The target is the ribonuclease P protein component from Flavobacteriaceae: MFTFTKNEKLCKRDHIQQLFSAPDSHTIYPLKLLYTPIHTLQAPYQLLISVPKRTFKKAVHRNRLKRLIREAYRLQKHHLPHPTTPYALAIIYIGKELTTYQHIYHTLTQLIEKLNPNIKNDKI

The starting antibody Fv, numbered sequentially along each chain, is: VH: QVQLVQSGAEVKKPGASVKVSCKASGYNFEFSIIHWVRQAPGQGLEWIGYILVHFDKTYYNQKFKNRVTMTRDTSTSTAYMELSRLRSEDTAVYYCARLGYSKKTQTFYFDIWGQGTTLTVSS VL: DIQMTQSPSSLSASVGDRVTITCKASQSLRSNGYDNLNWYQQKPGKAPKLLIYAASSLQSGVPSRFSGSGSGTDFTLTISPVQAEDFATYYCQQYLNYRATFGAGTKLELK

In silico complex, binder last:
Amino acid sequence: MFTFTKNEKLCKRDHIQQLFSAPDSHTIYPLKLLYTPIHTLQAPYQLLISVPKRTFKKAVHRNRLKRLIREAYRLQKHHLPHPTTPYALAIIYIGKELTTYQHIYHTLTQLIEKLNPNIKNDKI
Amino acid sequence: QVQLVQSGAEVKKPGASVKVSCKASGYNFEFSIIHWVRQAPGQGLEWIGYILVHFDKTYYNQKFKNRVTMTRDTSTSTAYMELSRLRSEDTAVYYCARLGYSKKTQTFYFDIWGQGTTLTVSS
Amino acid sequence: DIQMTQSPSSLSASVGDRVTITCKASQSLRSNGYDNLNWYQQKPGKAPKLLIYAASSLQSGVPSRFSGSGSGTDFTLTISPVQAEDFATYYCQQYLNYRATFGAGTKLELK
Repeated sequence: MFTFTKNEKLCKRDHIQQLFSAPDSHTIYPLKLLYTPIHTLQAPYQLLISVPKRTFKKAVHRNRLKRLIREAYRLQKHHLPHPTTPYALAIIYIGKELTTYQHIYHTLTQLIEKLNPNIKNDKI
Repeated sequence: QVQLVQSGAEVKKPGASVKVSCKASGYNFEFSIIHWVRQAPGQGLEWIGYILVHFDKTYYNQKFKNRVTMTRDTSTSTAYMELSRLRSEDTAVYYCARLGYSKKTQTFYFDIWGQGTTLTVSS
Repeated sequence: DIQMTQSPSSLSASVGDRVTITCKASQSLRSNGYDNLNWYQQKPGKAPKLLIYAASSLQSGVPSRFSGSGSGTDFTLTISPVQAEDFATYYCQQYLNYRATFGAGTKLELK
């Protein structure tokens, strides 16, 4: 079962400030992944998706990219470990043009593979 | 090295505007938060507001909300603060500062400061 | 807004003295087990410099003669022993509610 619920969305100002104050990151074009542990999150992972207005002036284009990224995350988040401390994540679209769902999906697979070794998790 | 370098001193007449720059180096400016603080001669520190750089999203002290505009240019790693309708009370040194965060204590502080920009407003 | 009351406004000391500076917040600064209170040093013509964060955590590169204490609403900066380079103005600052508020400052002068 592949869900993405409201409590998995990073939205509180304090948590966004924590993530955007010198975060750890990985980049695989056209995506950038930011992450940091945050003890006060209410879910193991909370995600923010950003498509910059300066690159995509039209809201319809930004919303399309956000939907594709959200769907790719929803289907792949089960590959994330069970962390000992909750993590805030941001996926930033850094591409200059629209792209395919398949490109976003594959890129996110690679980003999750880079992320997993850096997550402190519950080992048995 | 991590630093913030501000534009030079300004002399303005009442009613004018000023735009102060703050150029960041040695870290990823886009994924940071820049605060602005001023200090009138012989006085303490007064918070003006901040910009969340990536989102171009600003939060202003209500005292300045109608006269201040904070912007940035990520391609030059530079933050800007513009203050309009200047008056003699705006004579101060203006600082930019980076918002730092400790993962250990989960608390915030201003860890890197610009050198300050002196603004003099006189007729 | 959270108001920060700092005292004294000035004090005189000699090199080698122990001095204390107090800061009182209009409401508790405690969140998640830590106090959102910082201390800065400012020398004439210079930008402020972070000394202490989270009430008692010493910033990297700051000498151990500086220490912070207190919790909730009442905080103290201690300098012991005072050195010649410590004559400056000291500010407390809160950052609990995404808005910085500073104390009025304490000027430490050579006696």

All structures and binding outcomes here are computed predictions, not measurements.

Round 1 evaluates VH Tyr101 to Phe with VL Tyr98 to Leu, and the predicted effect is neutral. VH Phe101 still rests against target Gln18, and VL Leu98 against target Arg13 and Asp14, but the hydrogen bonds to Gln18 and the Asp14 backbone disappear. The tyrosine hydroxyls seem dispensable while the packing survives. The starting Fv remains the working design.

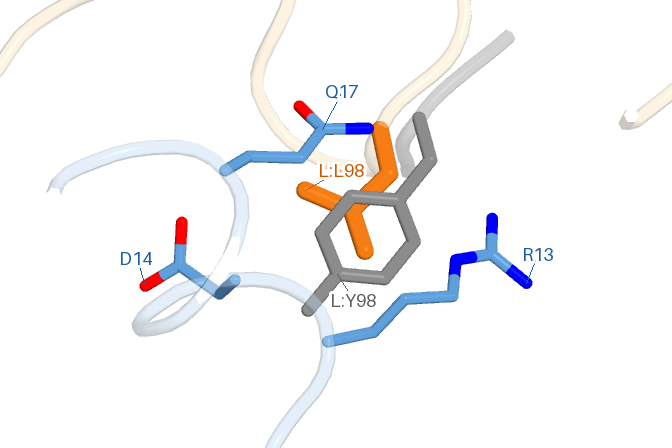
VL Tyr98 to Leu, with the old side chain gray, the new one orange, and target Arg13, Asp14 and Gln17 blue. The close-ups each come from a single predicted structure, whose polar contacts are dashed; the text counts only contacts that most of the models share.

When round 2 applies VH Phe31 to Leu, VH Phe55 to Thr and VH Tyr101 to Leu, binding is expected to weaken sharply. VH Phe31 normally lies against target Phe20, Pro23, Lys32, Leu34 and Ile92, and VH Phe55 against target Phe20 and Leu48. Smaller side chains may cover this largely hydrophobic patch poorly, but the variant cannot be placed reliably, and no single substitution can be blamed. All are dropped.

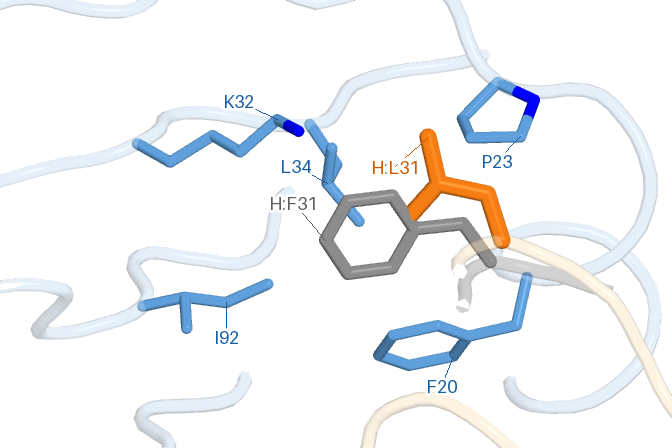
VH Phe31 to Leu beside target Phe20, Pro23, Lys32, Leu34 and Ile92.

In round 3, the modeled complex suggests that VH Tyr59 to His with VL Tyr98 to Phe leaves binding about the same. VH His59 only grazes target Arg13, where the tyrosine packed. VL Phe98 keeps its packing with target Arg13 and Asp14 but loses the backbone hydrogen bond. These losses appear tolerable, and the working design is unchanged.

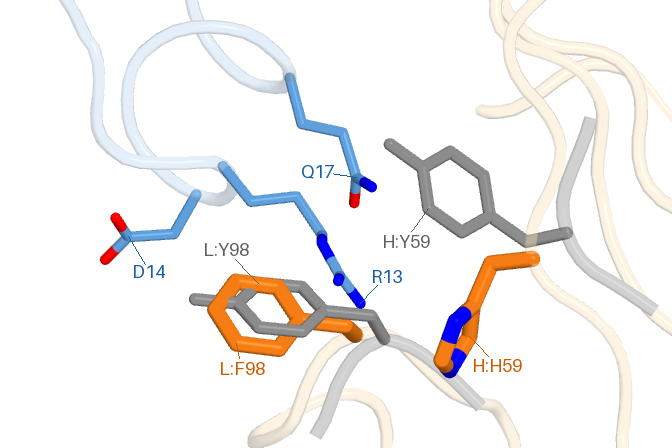
VL Tyr98 to Phe and VH Tyr59 to His near target Arg13, Asp14 and Gln17.

Swap in VH Lys103 to Met and VH Phe108 to His for round 4, and the predicted binding ends up weaker. In CDR-H3, VH Met103 still meets target Pro37 but has no charge for the salt bridge to target Asp24. VH His108 retains target Gln18 and loses Gln17. Either loss could outweigh the disappearance of a like-charge approach between VH Arg72 and target Arg54. Neither substitution is kept.

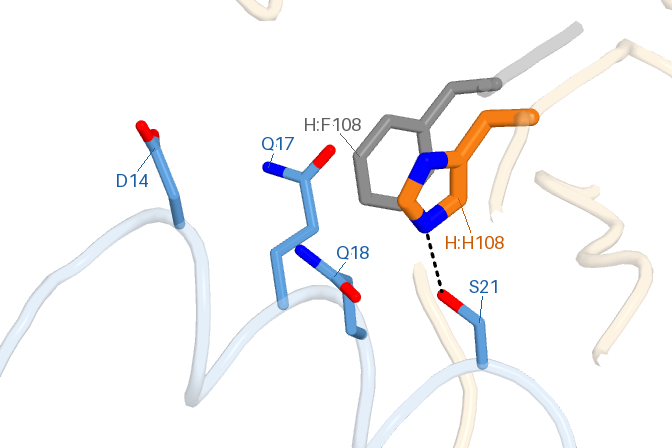
VH Phe108 to His with target Asp14, Gln17, Gln18 and Ser21.

Round 5 evaluates VH Phe31 to Tyr with VH Leu52 to Lys, and the prediction is strongly unfavorable. Both original residues touch target Phe20, where burying a hydroxyl or a charge would plausibly be costly. No dependable pose emerges to confirm this, and the pair is discarded.

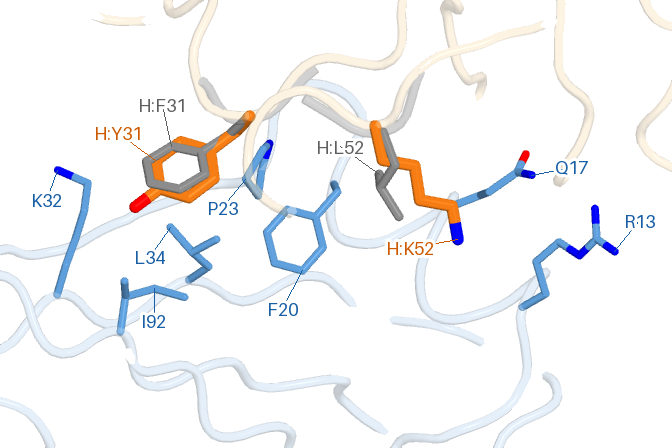
VH Phe31 to Tyr and VH Leu52 to Lys, overlaid on the earlier design's pose, with target residues including Phe20, Leu34 and Ile92.

When round 6 applies VH Tyr59 to His and VL Tyr98 to Val, binding is predicted to weaken. VH His59 again just brushes target Arg13, while VL Val98 contacts target Arg13 and Gln17 but leaves Asp14. Round 3 carries the same histidine, so the difference points to valine, probably too short to reach target Asp14. The working design stands.

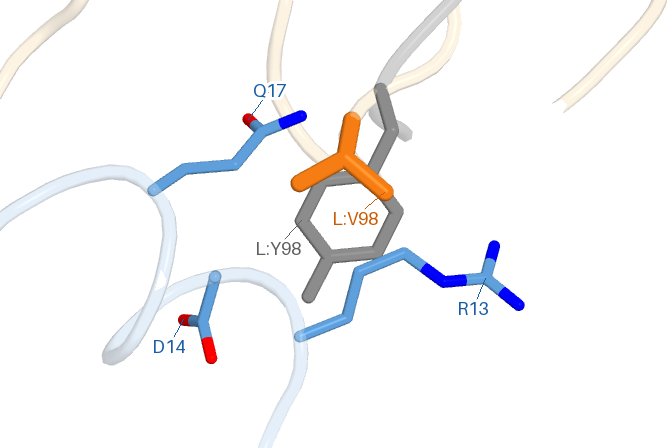
VL Tyr98 to Val beside target Arg13, Asp14 and Gln17.

In round 7, modeling suggests that VH Ser32 to Ile with VH Phe55 to Met loosens binding greatly. VH Ser32 makes a backbone-to-backbone hydrogen bond with target Phe20, a close approach that a branched side chain might obstruct. Methionine also removes the ring lying against target Phe20 and Leu48. With the variant's placement uncertain, both explanations are tentative. It is set aside.

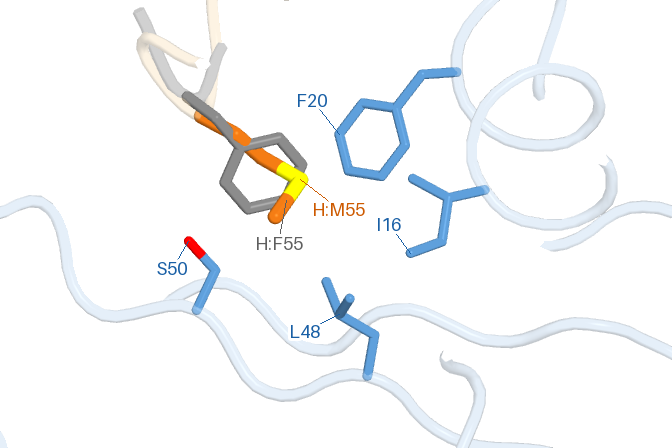
VH Phe55 to Met with target Ile16, Phe20, Leu48 and Ser50.

Swap in VH Ser32 to Tyr, VH Leu99 to Ile and VL Tyr95 to Phe for round 8, and the Fv is predicted to be a much weaker binder. In the working design, VH Leu99 packs against target Gln17 and VL Tyr95 hydrogen-bonds to it. Phenylalanine lacks that hydroxyl, and bulk at VH position 32 may again crowd target Phe20, though there is no trustworthy complex to inspect. Nothing carries forward.

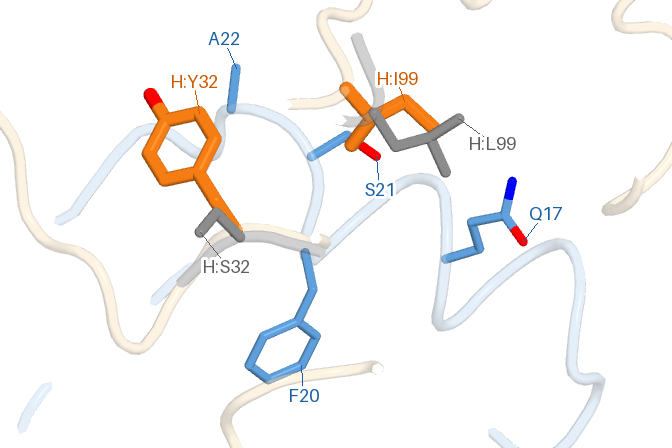
VH Ser32 to Tyr and VH Leu99 to Ile near target Gln17, Phe20, Ser21 and Ala22.

Round 9 evaluates VH Ile34 to Thr with VL Tyr98 to Leu, and the computed call is neutral. Neither residue at VH position 34 touches the target consistently. VL Leu98 repeats its round 1 behavior, meeting target Arg13 and Asp14 without the hydrogen bond. The starting Fv is still the working design.

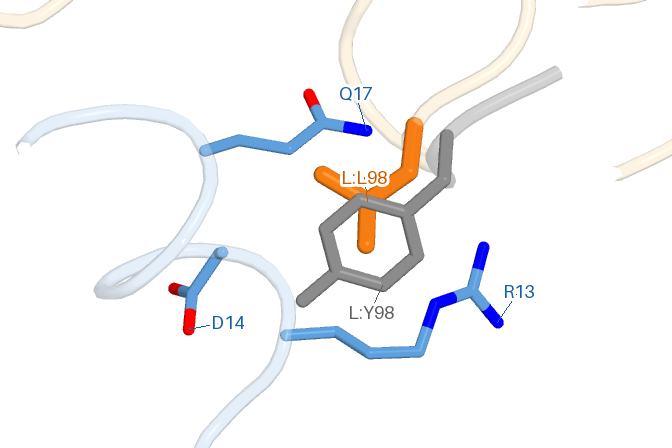
VL Tyr98 to Leu with target Arg13, Asp14 and Gln17.

When round 10 applies VH Ile33 to His and VH His54 to Gln, predicted binding falls steeply. VH Ile33 normally sits against target Gln17, while VH His54 packs with target Phe20 and Ile92 and hydrogen-bonds to Ser50. Glutamine cannot reproduce a flat ring, and histidine may fit the isoleucine's space poorly. The binding geometry is too uncertain to tell which matters, and both substitutions are dropped.

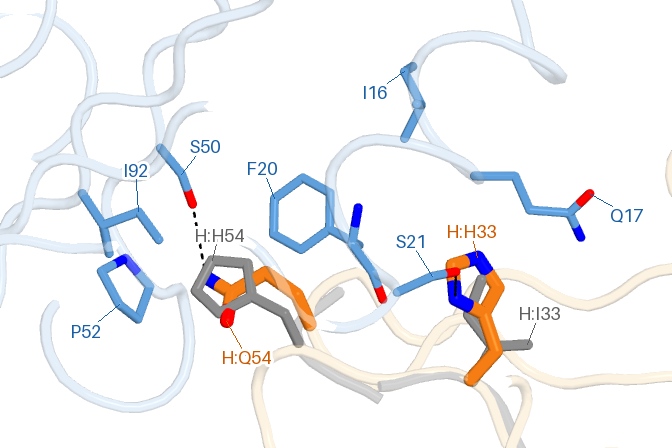
VH His54 to Gln and VH Ile33 to His with target residues including Gln17, Phe20, Ser50 and Ile92.

In round 11, the modeled complex suggests that VH Phe55 to Leu, VH Tyr101 to Asn and VH Lys103 to His together loosen binding. VH Leu55 keeps target Phe20 but loses Leu48, and VH Asn101 only skims target Gln18 and Ser21. VH His103 exchanges the salt bridge to target Asp24 for a hydrogen bond to Thr36. New packing between VH Gln106 and target Gln18 apparently does not compensate, and the working design stays.

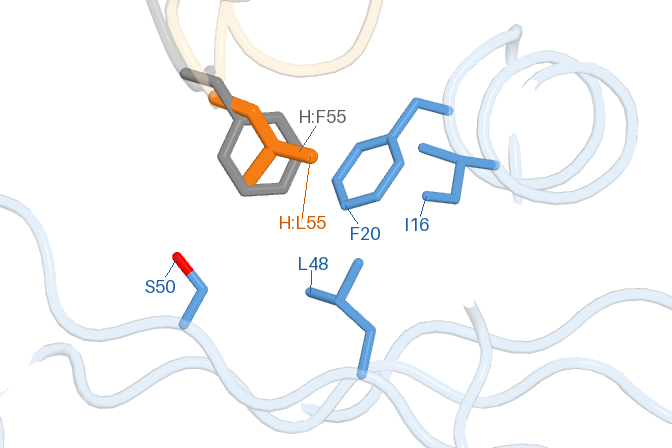
VH Phe55 to Leu beside target Ile16, Phe20, Leu48 and Ser50.

Swap in VH Tyr50 to Asp and VL Ser31 to Lys for round 12, and the predicted binding ends up stronger. VH Asp50 gives up hydrogen bonds to target Arg13 and Gln17, keeping only marginal contact with Arg13. In CDR-L1, VL Lys31 forms a salt bridge with target Asp14, where serine had no lasting contact. Better charge matching is a plausible reason, although the substitutions are not tested separately. Both enter the working design.

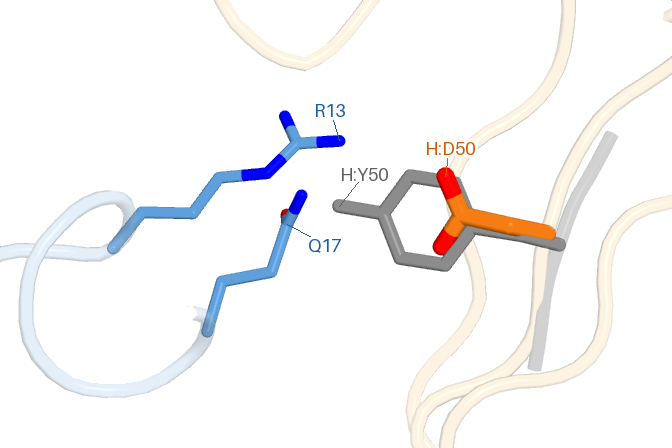
VH Tyr50 to Asp near target Arg13 and Gln17.

Round 13 evaluates VH Tyr101 to Arg with VL Tyr98 to Leu, and the prediction is favorable. VH Arg101 preserves the packing and hydrogen bond with target Gln18, and its long side chain adds hydrogen bonds to target Thr36 and the Pro37 backbone. VL Leu98 touches target Arg13 and Asp14, whereas the tyrosine by now touches only Arg13. Elsewhere, VH Gln106 engages target Pro37 and Ile38, and VH Leu52 regains target Phe20. The wider reach of CDR-H3 may help, but so may the leucine in this background. Both substitutions carry forward.

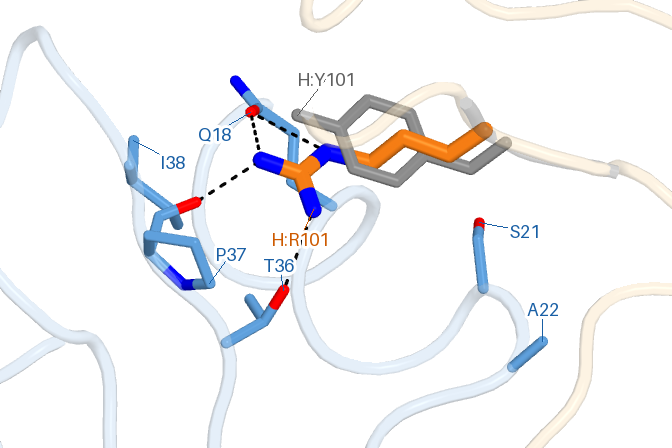
VH Tyr101 to Arg with target residues including Gln18, Thr36, Pro37 and Ile38.

When round 14 applies VH Asn28 to Asp, VH Arg101 to Trp and VL Tyr34 to Asn, binding is expected to strengthen. VH Asp28 turns a glancing contact with target Lys32 into a salt bridge. VH Trp101 loses arginine's hydrogen bonds but spreads its broad ring over target Gln18, Thr36 and Ile38. VL position 34 has no stable target contact before or after. VH Phe31 also recovers its backbone hydrogen bond with target Ala22, and VL Leu98 adds target Gln17. Charge pairing and packing may both contribute, and all three substitutions are kept.

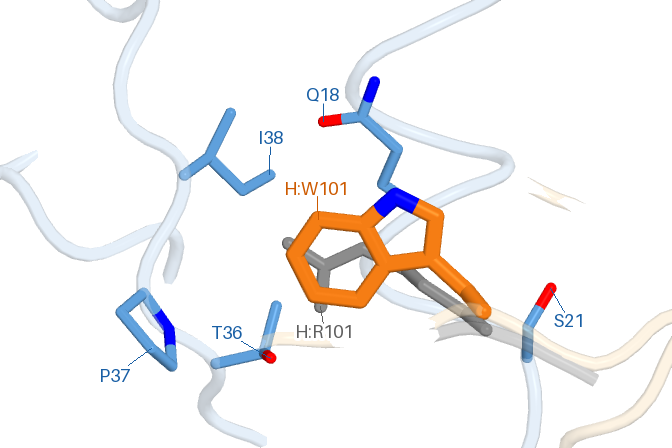
VH Arg101 to Trp with target Gln18, Ser21, Thr36, Pro37 and Ile38.

The best design accumulates rounds 12, 13 and 14 and is predicted to bind far better than the starting Fv: VH: QVQLVQSGAEVKKPGASVKVSCKASGYDFEFSIIHWVRQAPGQGLEWIGDILVHFDKTYYNQKFKNRVTMTRDTSTSTAYMELSRLRSEDTAVYYCARLGWSKKTQTFYFDIWGQGTTLTVSS VL: DIQMTQSPSSLSASVGDRVTITCKASQSLRKNGNDNLNWYQQKPGKAPKLLIYAASSLQSGVPSRFSGSGSGTDFTLTISPVQAEDFATYYCQQYLNLRATFGAGTKLELK

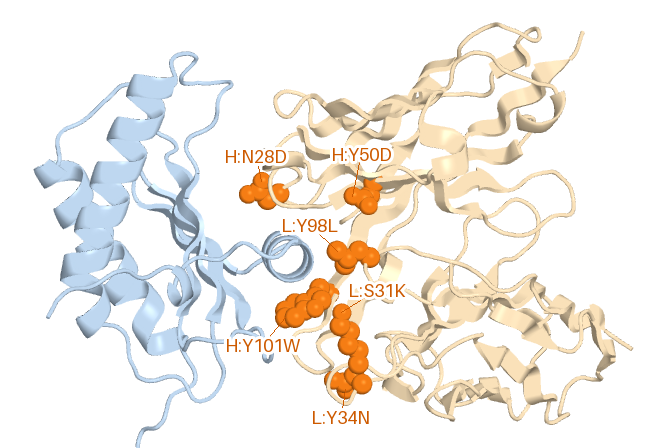
The final complex, with the target pale blue, the binder pale orange, and side chains that differ from the start as orange spheres.

Against this target, the predictions favor a close-fitting, mostly hydrophobic cluster around target Phe20: rings at VH Phe31, His54 and Phe55, aliphatic side chains at VH Ile33 and Leu52, and a small VH Ser32 where the backbones pair. Every variant that alters this cluster is predicted to bind worse, usually far worse, although each carries several substitutions.

Around it, the models favor complementary charges: VH Asp28 for target Lys32, VH Glu30 for target Arg54, and VH Lys103 for target Asp24. VL Lys31 and VH Asp50 arrive together with a predicted gain, but neither holds a steady contact in the final complex, so their role is less certain.

VH position 101 is best served by a large side chain reaching from target Gln18 toward Thr36 and Ile38, alongside polar VH Gln106, which hydrogen-bonds to the target backbone. The favored design also keeps the ring of VH Phe108 against target Gln17 and Gln18, and the hydrogen bond from VL Tyr95 to target Gln17. VL position 98 accepts tyrosine, phenylalanine or leucine, all of which can reach target Asp14. The predictions argue against shrinking, crowding or adding polarity to the central cluster, giving up the charge at VH position 103, and using short side chains at VH position 101 or VL position 98.